The target is an ArsR-family transcriptional regulator from Actinomycetota; residues are numbered sequentially along each chain as shown.

Target sequence: MSDLDPLIHPPARLRLMTMLSAVSEAEFATLRDRLDVSDSVLSKHIATLVGAGYVKSRKGVRVGRRTTWVALTPPGSRALARHVAALRELIADVDAPRQTTPADG

Starting antibody, heavy-chain and light-chain variable domains: VH: EVQLVESGGGLVQPGGSLRLSCVASGLTSTPAGMSWVRQAPGKGLEWVSAIIGPGGLTYYSDSVKGRFTISRDSSMNTLYLQMDSLRVEDTAVYFCARVVFTYDEDDYDLLSIRVYWGQGTLVTVSS VL: QSVVTQPPSVSAAPGQKVTISCSGGSFLDDFSPISWYQQLPGTAPKLLIYDNDKRPSGIPDRFSGSKSGTSATLDITGLQTGDEADYYCGTLDFSLFSLVFGGGTKLTVL

Predicted starting complex, target first:
Amino acid sequence: MSDLDPLIHPPARLRLMTMLSAVSEAEFATLRDRLDVSDSVLSKHIATLVGAGYVKSRKGVRVGRRTTWVALTPPGSRALARHVAALRELIADVDAPRQTTPADG
Amino acid sequence: EVQLVESGGGLVQPGGSLRLSCVASGLTSTPAGMSWVRQAPGKGLEWVSAIIGPGGLTYYSDSVKGRFTISRDSSMNTLYLQMDSLRVEDTAVYFCARVVFTYDEDDYDLLSIRVYWGQGTLVTVSS
Amino acid sequence: QSVVTQPPSVSAAPGQKVTISCSGGSFLDDFSPISWYQQLPGTAPKLLIYDNDKRPSGIPDRFSGSKSGTSATLDITGLQTGDEADYYCGTLDFSLFSLVFGGGTKLTVL
């Protein structure tokens, strides 16, 4: 449907944005480990979402090492909420009782 | 290189309408944020509106909210600004601006934000 | 309401250095890199500095930028009469996805 966002719908990006929605920012390594993906796979997902303006990133230092911090933007939060609402509407039909006809035997 | 060409400016009376267009060329990737920025005579730069993402999320400054509508065509290479209920204070040069985000996958801790500008189109609101 | 502050004017003689400041609380966080623009009379803004301190191709190294905490600076050394222009700092405010600009600084070369 027009309400499903093709950048958010892939499971890894949906999980990524959902994780980011629960915090103000998250470290790349934490996201990678929780998603159980490679650096390269996570980096590509982040690049896609950054290109759409849904996430942002910055350099930082933690315990003396360089790290990358990722955060959901307000537009990203709105896009996620819209996508989740559309997804809930779509899957509501799956949970509906099946209509049984007398001939089904 | 990205090039942006605005059109549709002109002279209009208060309460009137105009539709600005911005044609982008040299696009190399998916749609990023596109914006309108205006500059009244002798004044600074003022952000007006933005549209971002494939879902077309729109944002407006308080000064134009409810009167202006930003949109883009399905190819995402033409940006529009429908300006209704125009006021004398809307007199300005209107610039199309494209915000490009890049993230270096090989050095995943780099974020580059660049803004490309058109040459502007003049809107004059006077009786 | 975005509030980004620049001095309204600066001046110096040819060959000298000027520093233009840019300050504004929440818009100068670590996620929002600062850009600087030069606007010659009657023209569109031209990008001088992006990502706080990087120069596009064709911008000489006498233009330099930096960012520290909630403030940023543009340094112009070896001032030339052709540098006389308005200068704006700008950033992206992710809360509204809006471009936020300082009020501009008029540089006069005496």

Every structure here is a computed model, and whether a change helps or hurts binding is likewise a computational prediction that no experiment has confirmed.

The first round makes three swaps in the third heavy-chain loop (CDR-H3) of the starting design: Y103N, Y108F and L110N. Heavy-chain Tyr103 lies against target Ile46, Ala47 and Val50, Tyr108 against Phe28 and Ser43, and Leu110 against Lys59. Predicted affinity decreases sharply, so the starting design remains the running best. The model finds no reliable placement for the variant, leaving no new contacts to compare. Two of the swaps put small polar side chains where larger ones had packed, which may cost nonpolar contact, though the three effects cannot be separated.

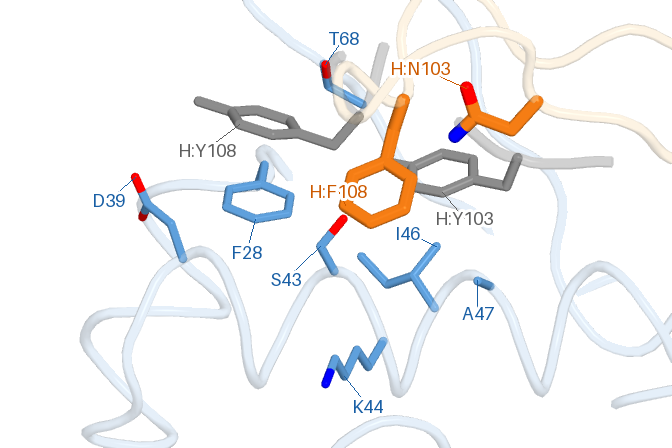
Heavy-chain Y103N and Y108F, with the variant laid onto the earlier design's pose: old side chains gray, new ones orange, and target residues including Ile46, Ala47, Phe28 and Ser43 blue. Only one of the repeated predictions is pictured each time, with dashes for its possible hydrogen bonds; a bond that most other predictions lack is treated as absent in the text.

The next round pairs heavy-chain F101V, in CDR-H3, with light-chain F94Y, in CDR-L3. Phe101 packs against target Val50, Gly51 and Gly53; light-chain Phe94 sits on Lys56 and Thr73. Predicted affinity increases, and this design becomes the running best. Val101 now touches Ala47 and Val50, while Tyr94 keeps both of its partners. Elsewhere on the heavy chain, Pro31 reaches Leu7, Gly33 forms a backbone-to-backbone hydrogen bond with Gly51, and Ile52 gains Tyr54, although Tyr103 loses Ile46. A smaller nonpolar residue at 101 may let the heavy chain sit closer, but the pair is tested only together.

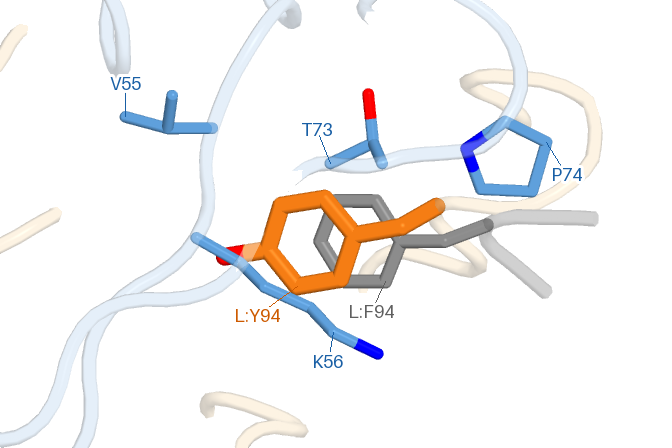
Light-chain F94Y beside target residues Lys56 and Thr73, with Val55 and Pro74 also drawn.

Heavy-chain L111P and light-chain I34M come next. Leu111, in CDR-H3, packs on target Ile46 and makes a backbone hydrogen bond to Lys59; Ile34, in CDR-L1, has no steady contact with the target. The result is a large decrease in predicted affinity, and the running best is unchanged. No dependable arrangement emerges for the variant. Proline stiffens the backbone, which may not suit the loop as it stands here, but the round does not isolate that swap.

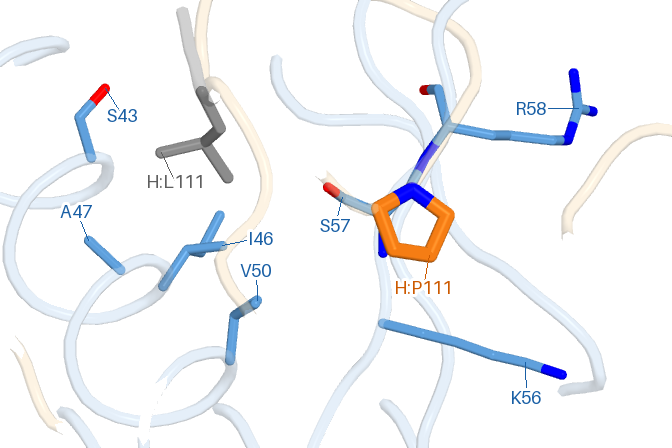
Heavy-chain L111P, laid onto the earlier design's pose, near target residues Ile46, Ala47, Val50 and Ser57.

Three loops change in the following round: heavy-chain G33D in CDR-H1, heavy-chain V99P in CDR-H3 and light-chain D29L in CDR-L1. Gly33 holds the backbone hydrogen bond with target Gly51, Val99 makes slight contact with the same glycine, and light-chain Asp29 only grazes Lys56. Predicted affinity falls heavily, and none of the swaps is carried forward. The variant's position on the target is unresolved. An aspartate at 33 brings both bulk and charge to a tight spot beside Gly51, a plausible but unisolated cause.

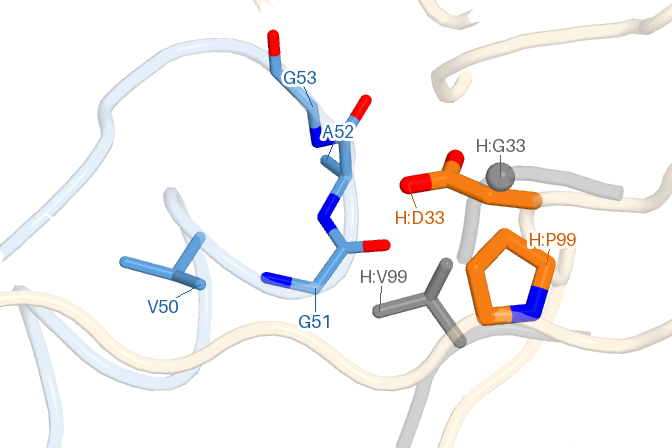
Heavy-chain G33D and V99P, laid onto the earlier design's pose, around target residues Val50, Gly51, Ala52 and Gly53.

The CDR-H3 pair L110F and L111P is then tried on the running best. In this design heavy-chain Leu110 has only a slight contact with target Thr68, while Leu111 still packs on Ile46 and hydrogen-bonds through its backbone to Lys59. Again there is a steep decrease in predicted affinity, and the running best stands. The modelling gives no trustworthy interface for the pair. L111P is common to this round and an earlier failure, so a stiffer backbone at 111 may be a problem in this version of the loop.

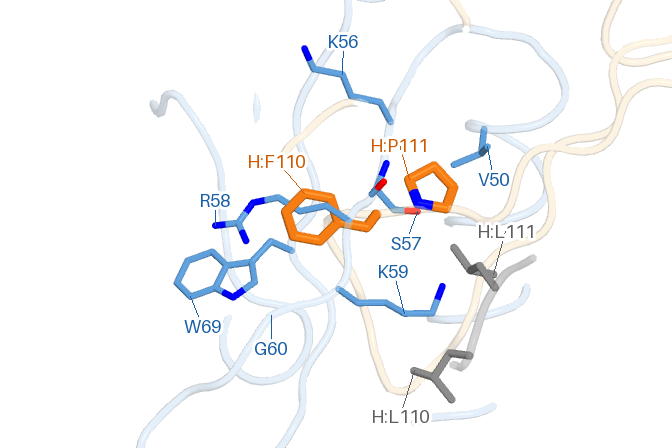
Heavy-chain L110F and L111P, laid onto the earlier design's pose, near target residues Lys56, Ser57, Arg58, Lys59 and Trp69.

Attention moves to CDR-H2 with heavy-chain G55K and L57M, joined by light-chain F97L in CDR-L3. Gly55 makes a backbone hydrogen bond to target Arg82, Leu57 packs on Arg82, and light-chain Phe97 packs on Gly53. Predicted affinity is essentially unchanged, so the swaps are not kept. Lys55 sits loosely near Asp3, Asp5 and Tyr54, Met57 has no steady partner, and Leu97 shifts to Pro75. Contacts from heavy-chain Pro31, Gly33 and Ile52 to Leu7, Gly51 and Tyr54 disappear. Lysine's attraction to the two aspartates may offset part of what is lost.

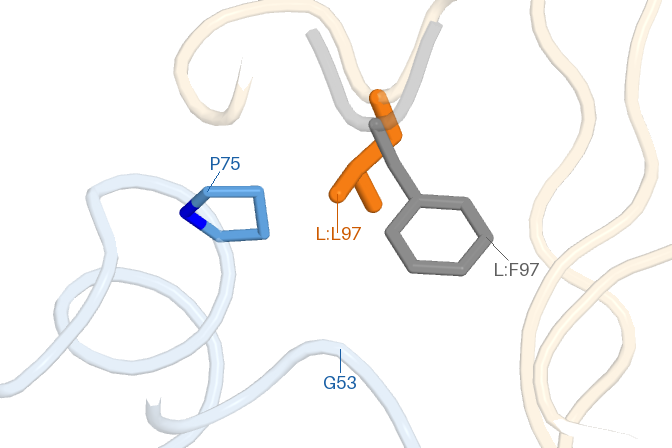
Light-chain F97L beside target residues Gly53 and Pro75.

Two neighbors in CDR-H1 are changed together: heavy-chain T30N and P31N. Thr30 packs on target Thr48, and Pro31 on Leu7. There is no meaningful change in predicted affinity, and the running best is retained. Asn30 has no steady contact, Asn31 still lies against Leu7, and heavy-chain Ile52 picks up Gly53. The new contact may balance the lost one, which would fit an edge of the interface that tolerates modest polar change.

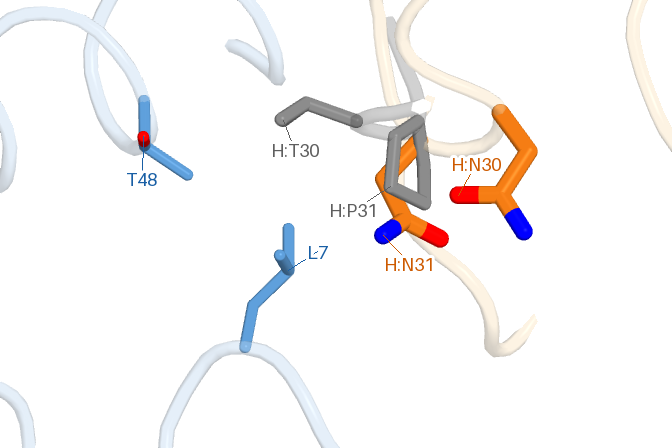
Heavy-chain T30N and P31N beside target residues Thr48 and Leu7.

A round of trimming follows, with heavy-chain I52V in CDR-H2 and light-chain F31V in CDR-L1. Ile52 packs on target Tyr54 and Pro75. Light-chain Phe31 spreads over Glu25, Lys56, Ser57, Arg58 and Ala71. Predicted affinity drops by a large margin, leaving the running best in place. No convincing complex forms in the model. Both replacements are smaller and offer less nonpolar surface; the loss of an aromatic ring at 31 may matter more, given how many residues it touches.

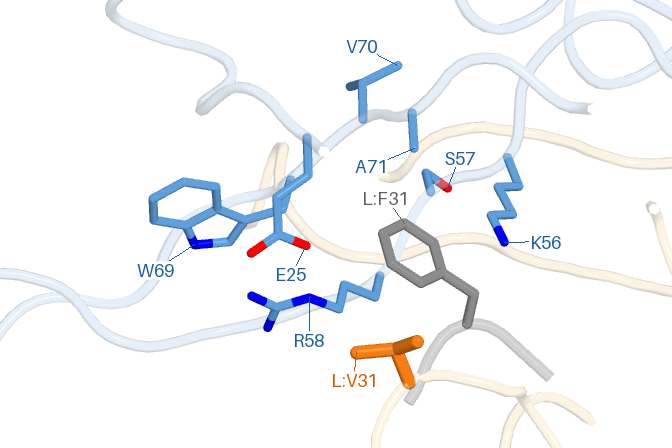
Light-chain F31V, laid onto the earlier design's pose, among target residues Glu25, Lys56, Ser57, Arg58 and Ala71.

Heavy-chain D106N and Y108W, both in CDR-H3, are now combined with light-chain F31Y. Asp106 has no steady contact, Tyr108 only skims target Thr68, and light-chain Phe31 has the broad contacts just described. This combination also brings a marked decrease in predicted affinity and is set aside. Its binding arrangement cannot be assigned with confidence. Tyr31 keeps the ring but adds a polar hydroxyl, which may be unwelcome in a mostly nonpolar contact; the heavy-chain swaps could equally contribute.

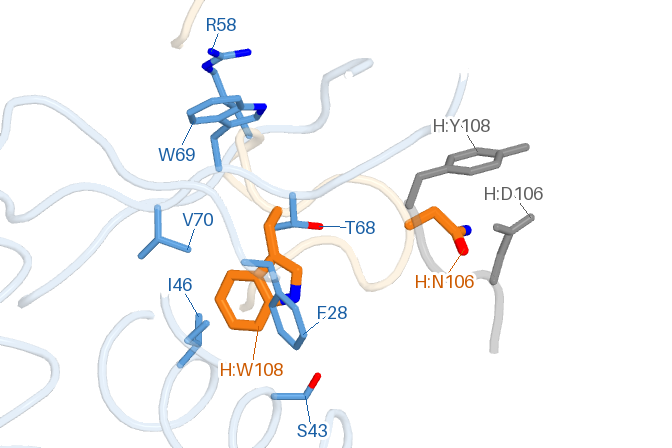
Heavy-chain D106N and Y108W, laid onto the earlier design's pose, near target residues Phe28, Ser43, Ile46, Arg58 and Thr68.

The same two heavy-chain positions change again, this time as D106Q and Y108D. As before, Asp106 has no steady partner and Tyr108 has only a light touch on target Thr68. Predicted affinity declines strongly, and the running best holds. Here the model does place the antibody, but in a shifted position where neither new residue contacts the target steadily. Heavy-chain Pro31, Gly33 and Ile52 lose Leu7, Gly51 and Tyr54. The local contacts do not explain why the whole antibody moves.

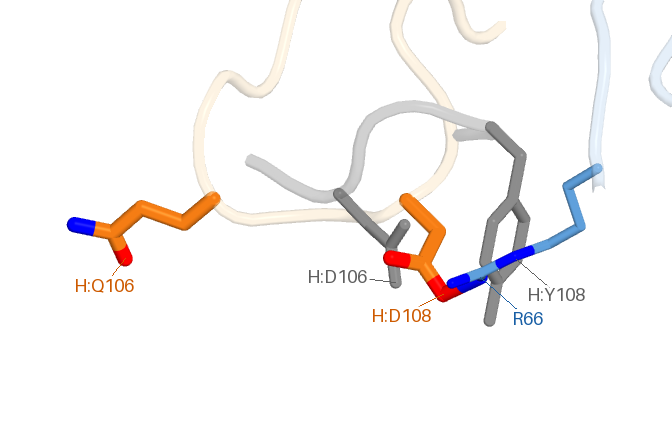
Heavy-chain D106Q and Y108D, with the old binder laid onto the new pose, near target residue Arg66.

Heavy-chain A32G, in CDR-H1, and D107T, in CDR-H3, form the next pair. Ala32 just brushes target Gly51 and Ala52, and Asp107 has no steady contact. Even so, predicted affinity decreases greatly, and neither swap is adopted. The variant yields no stable answer about how it would sit. Glycine makes the backbone more flexible and threonine removes a negative charge, but such sparse starting contacts do not account for so large an effect.

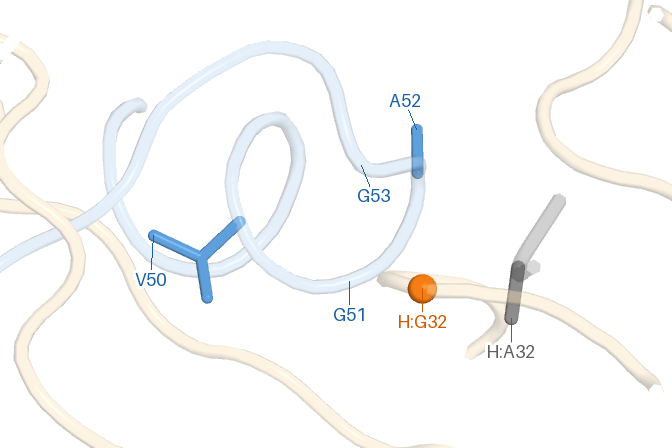
Heavy-chain A32G, laid onto the earlier design's pose, near target residues Val50, Gly51, Ala52 and Gly53.

Heavy-chain I52V returns, now with heavy-chain Y108E and light-chain F97T. Ile52 packs on target Tyr54 and Pro75, Tyr108 lightly meets Thr68, and light-chain Phe97 packs on Gly53. The prediction is a severe loss of affinity, so the running best does not change. No interface can be read from the model with any assurance. I52V and F97T both reduce nonpolar surface, and Y108E introduces a negative charge; any of these might contribute.

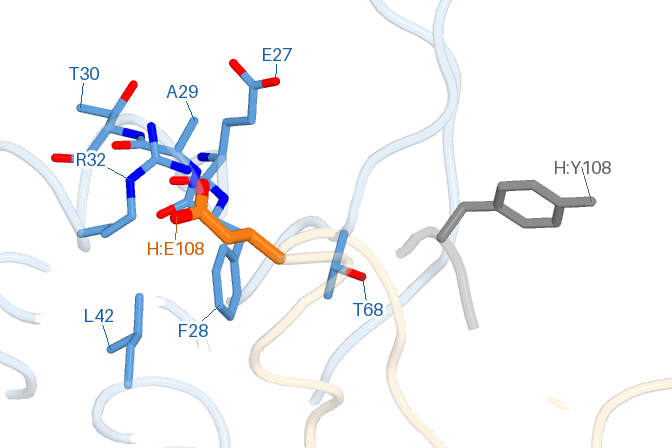
Heavy-chain Y108E, laid onto the earlier design's pose, near target residues Glu27, Phe28, Arg32 and Thr68.

The following round makes adjacent CDR-H3 swaps, heavy-chain D109P and L110F, along with light-chain L96N in CDR-L3. Asp109 slightly touches target Lys59, Leu110 slightly touches Thr68, and light-chain Leu96 has no steady contact. Predicted affinity increases, and the triple variant becomes the running best. Pro109 packs on Phe28 and makes a backbone hydrogen bond to Thr68, while Phe110 covers Lys59, Arg66, Thr67 and Thr68. Asn96 still touches nothing steadily. Heavy-chain Ile52 gains Gly53, whereas Tyr103 loses Lys44 and light-chain Phe31 loses Glu25. Phenylalanine's larger nonpolar surface probably helps at 110, though the swaps are not tested apart.

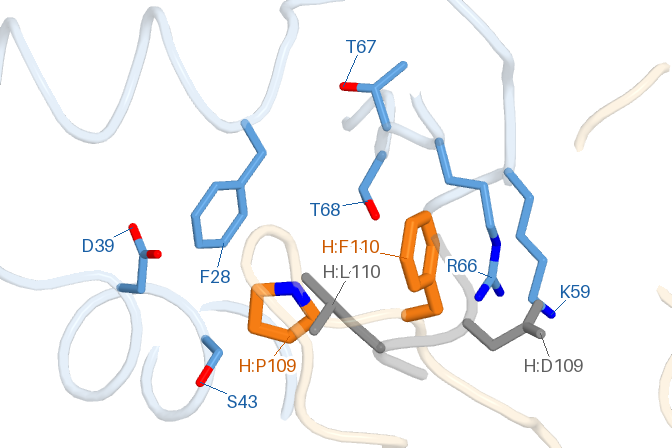
Heavy-chain D109P and L110F, with the old binder laid onto the new pose, near target residues Phe28, Lys59, Arg66, Thr67 and Thr68.

Heavy-chain G56A, in CDR-H2, is paired with F110W in CDR-H3. Gly56 makes marginal contact with target Arg82, and Phe110 packs on Lys59, Arg66, Thr67 and Thr68. Predicted affinity plunges, and the previous design stays ahead. The model cannot settle the variant against the target. Tryptophan is bulkier than phenylalanine and may not fit the same space, although the added methyl group at 56 is not ruled out.

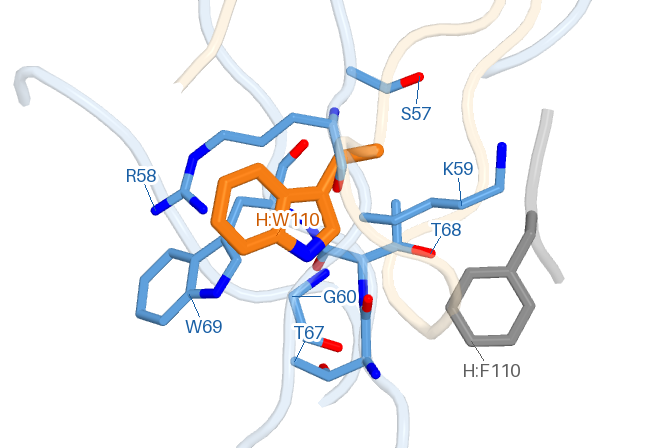
Heavy-chain F110W, laid onto the earlier design's pose, near target residues Ser57, Lys59, Thr67 and Thr68.

Three more heavy-chain swaps are made at once: G55N in CDR-H2, with Y108L and P109F in CDR-H3. Gly55 makes its backbone hydrogen bond to target Arg82, Tyr108 lacks a steady contact, and Pro109 packs on Phe28 while its backbone bonds to Thr68. A large fall in predicted affinity results, and all three are dropped. The variant has no interface clear enough to interpret. Replacing Pro109 with a bulky, less rigid phenylalanine may disturb the loop, but G55N and Y108L remain possible causes.

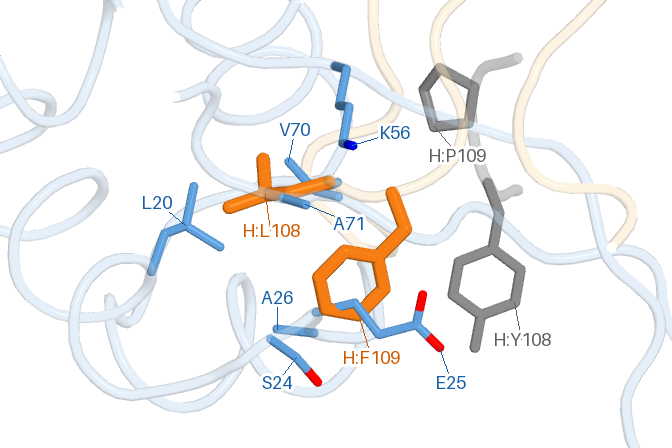
Heavy-chain Y108L and P109F, laid onto the earlier design's pose, near target residues Glu25, Lys56, Val70 and Ala71.

Heavy-chain Y108P and L111P are next, together with light-chain I34M. Tyr108 has no steady contact, Leu111 packs on target Ile46 and Ala47, and light-chain Ile34 has no steady contact. Predicted affinity increases once more, and this becomes the running best. Pro108 packs on Arg66 and Thr67; Pro111 packs on Ile46, Val50 and Ser57; Met34 remains without a partner. Heavy-chain Asp106 gains a salt bridge with Lys59, Leu57 reaches Arg78, and Phe110 adds Ser57 while giving up Arg66 and Thr67. Pro109 loses Phe28. L111P and I34M failed together earlier, so the changed surrounding loop may be what lets a rigid proline fit at 111.

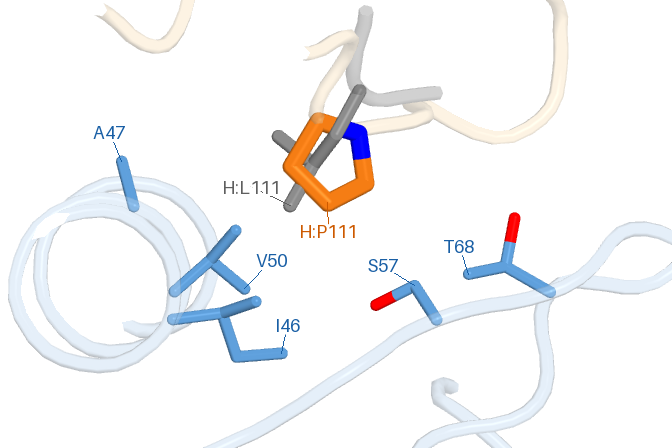
Heavy-chain L111P near target residues Ile46, Ala47, Val50, Ser57 and Thr68.

Another round combines heavy-chain G55Q in CDR-H2 with D107N in CDR-H3. Gly55 forms the backbone hydrogen bond to target Arg82, and Asp107 makes one through its own backbone to Arg66. Predicted affinity decreases, less drastically than in the collapses above, and the running best is kept. Gln55 hydrogen-bonds to Asp5 instead, and Asn107 has only faint contact with Lys59 and Arg66. Heavy-chain Gly33, Ile52 and Pro54 lose Gly51, Gly53 and Asp5, respectively. Removing a negative charge near Lys59 and Arg66 may also hurt, but the swaps are not separated.

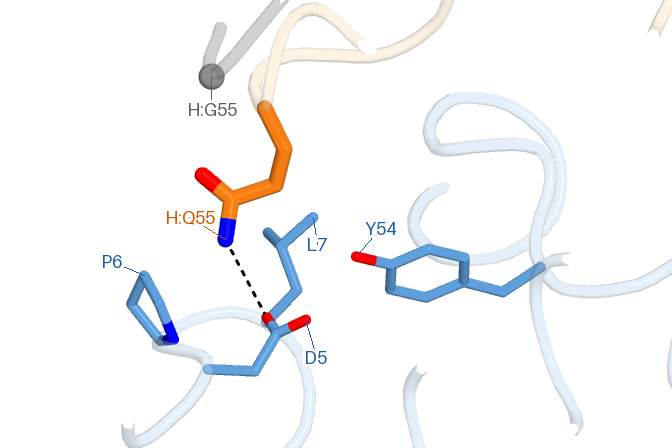
Heavy-chain G55Q, with the old binder laid onto the new pose, near target residues Asp5, Pro6, Leu7 and Tyr54.

The overall best is therefore the design with heavy-chain Y108P and L111P and light-chain I34M, built on the two earlier improvements. Its predicted affinity is far higher than that of the starting antibody.

Best design, heavy-chain and light-chain variable domains: VH: EVQLVESGGGLVQPGGSLRLSCVASGLTSTPAGMSWVRQAPGKGLEWVSAIIGPGGLTYYSDSVKGRFTISRDSSMNTLYLQMDSLRVEDTAVYFCARVVVTYDEDDPPFPSIRVYWGQGTLVTVSS VL: QSVVTQPPSVSAAPGQKVTISCSGGSFLDDFSPMSWYQQLPGTAPKLLIYDNDKRPSGIPDRFSGSKSGTSATLDITGLQTGDEADYYCGTLDYSNFSLVFGGGTKLTVL

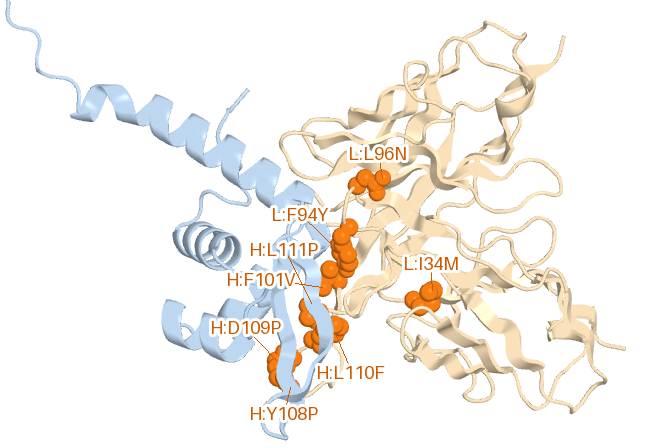
The whole final complex, with the target pale blue, the binder pale orange, and side chains that differ from the start shown as orange spheres.

Taken together, the predictions favor a binder whose CDR-H3 lies along target residues Ile46 to Val50 and Ser57 to Thr68. Heavy-chain position 101 does well with a compact nonpolar valine, and Tyr103 is worth keeping for its contacts with Ser43 and Ala47. At 110, phenylalanine looks best, since asparagine and tryptophan both appear in failed combinations; yet L110F itself failed beside L111P before the loop was rebuilt. Prolines at 108, 109 and 111 seem to work as a set with Phe110, not as interchangeable single swaps. Acidic residues at 106 and 107 suit the basic patch of Lys59 and Arg66.

In the other heavy-chain loops, the predictions favor glycine at 33 beside target Gly51, and isoleucine at 52 against Gly53, Tyr54 and Pro75. Glycine at 55 is the safer choice: lysine was neutral in company, glutamine was in a worse design and asparagine in a much worse one. Position 31 accepts proline or asparagine against Leu7.

On the light chain, Phe31 is the broadest contact, and both valine and tyrosine there belong to failed combinations. Tyrosine at 94 suits Lys56 and Thr73, while 97 seems to want a nonpolar side chain, either phenylalanine or leucine. Light-chain Lys54 sits near target Lys59, a like-charge pairing that no round tests. What to avoid is trimming Ile52 or Phe31, adding bulk or charge at Gly33, and moving one CDR-H3 residue without regard to its neighbors. Because most swaps were made in groups, these remain leanings, not settled rules.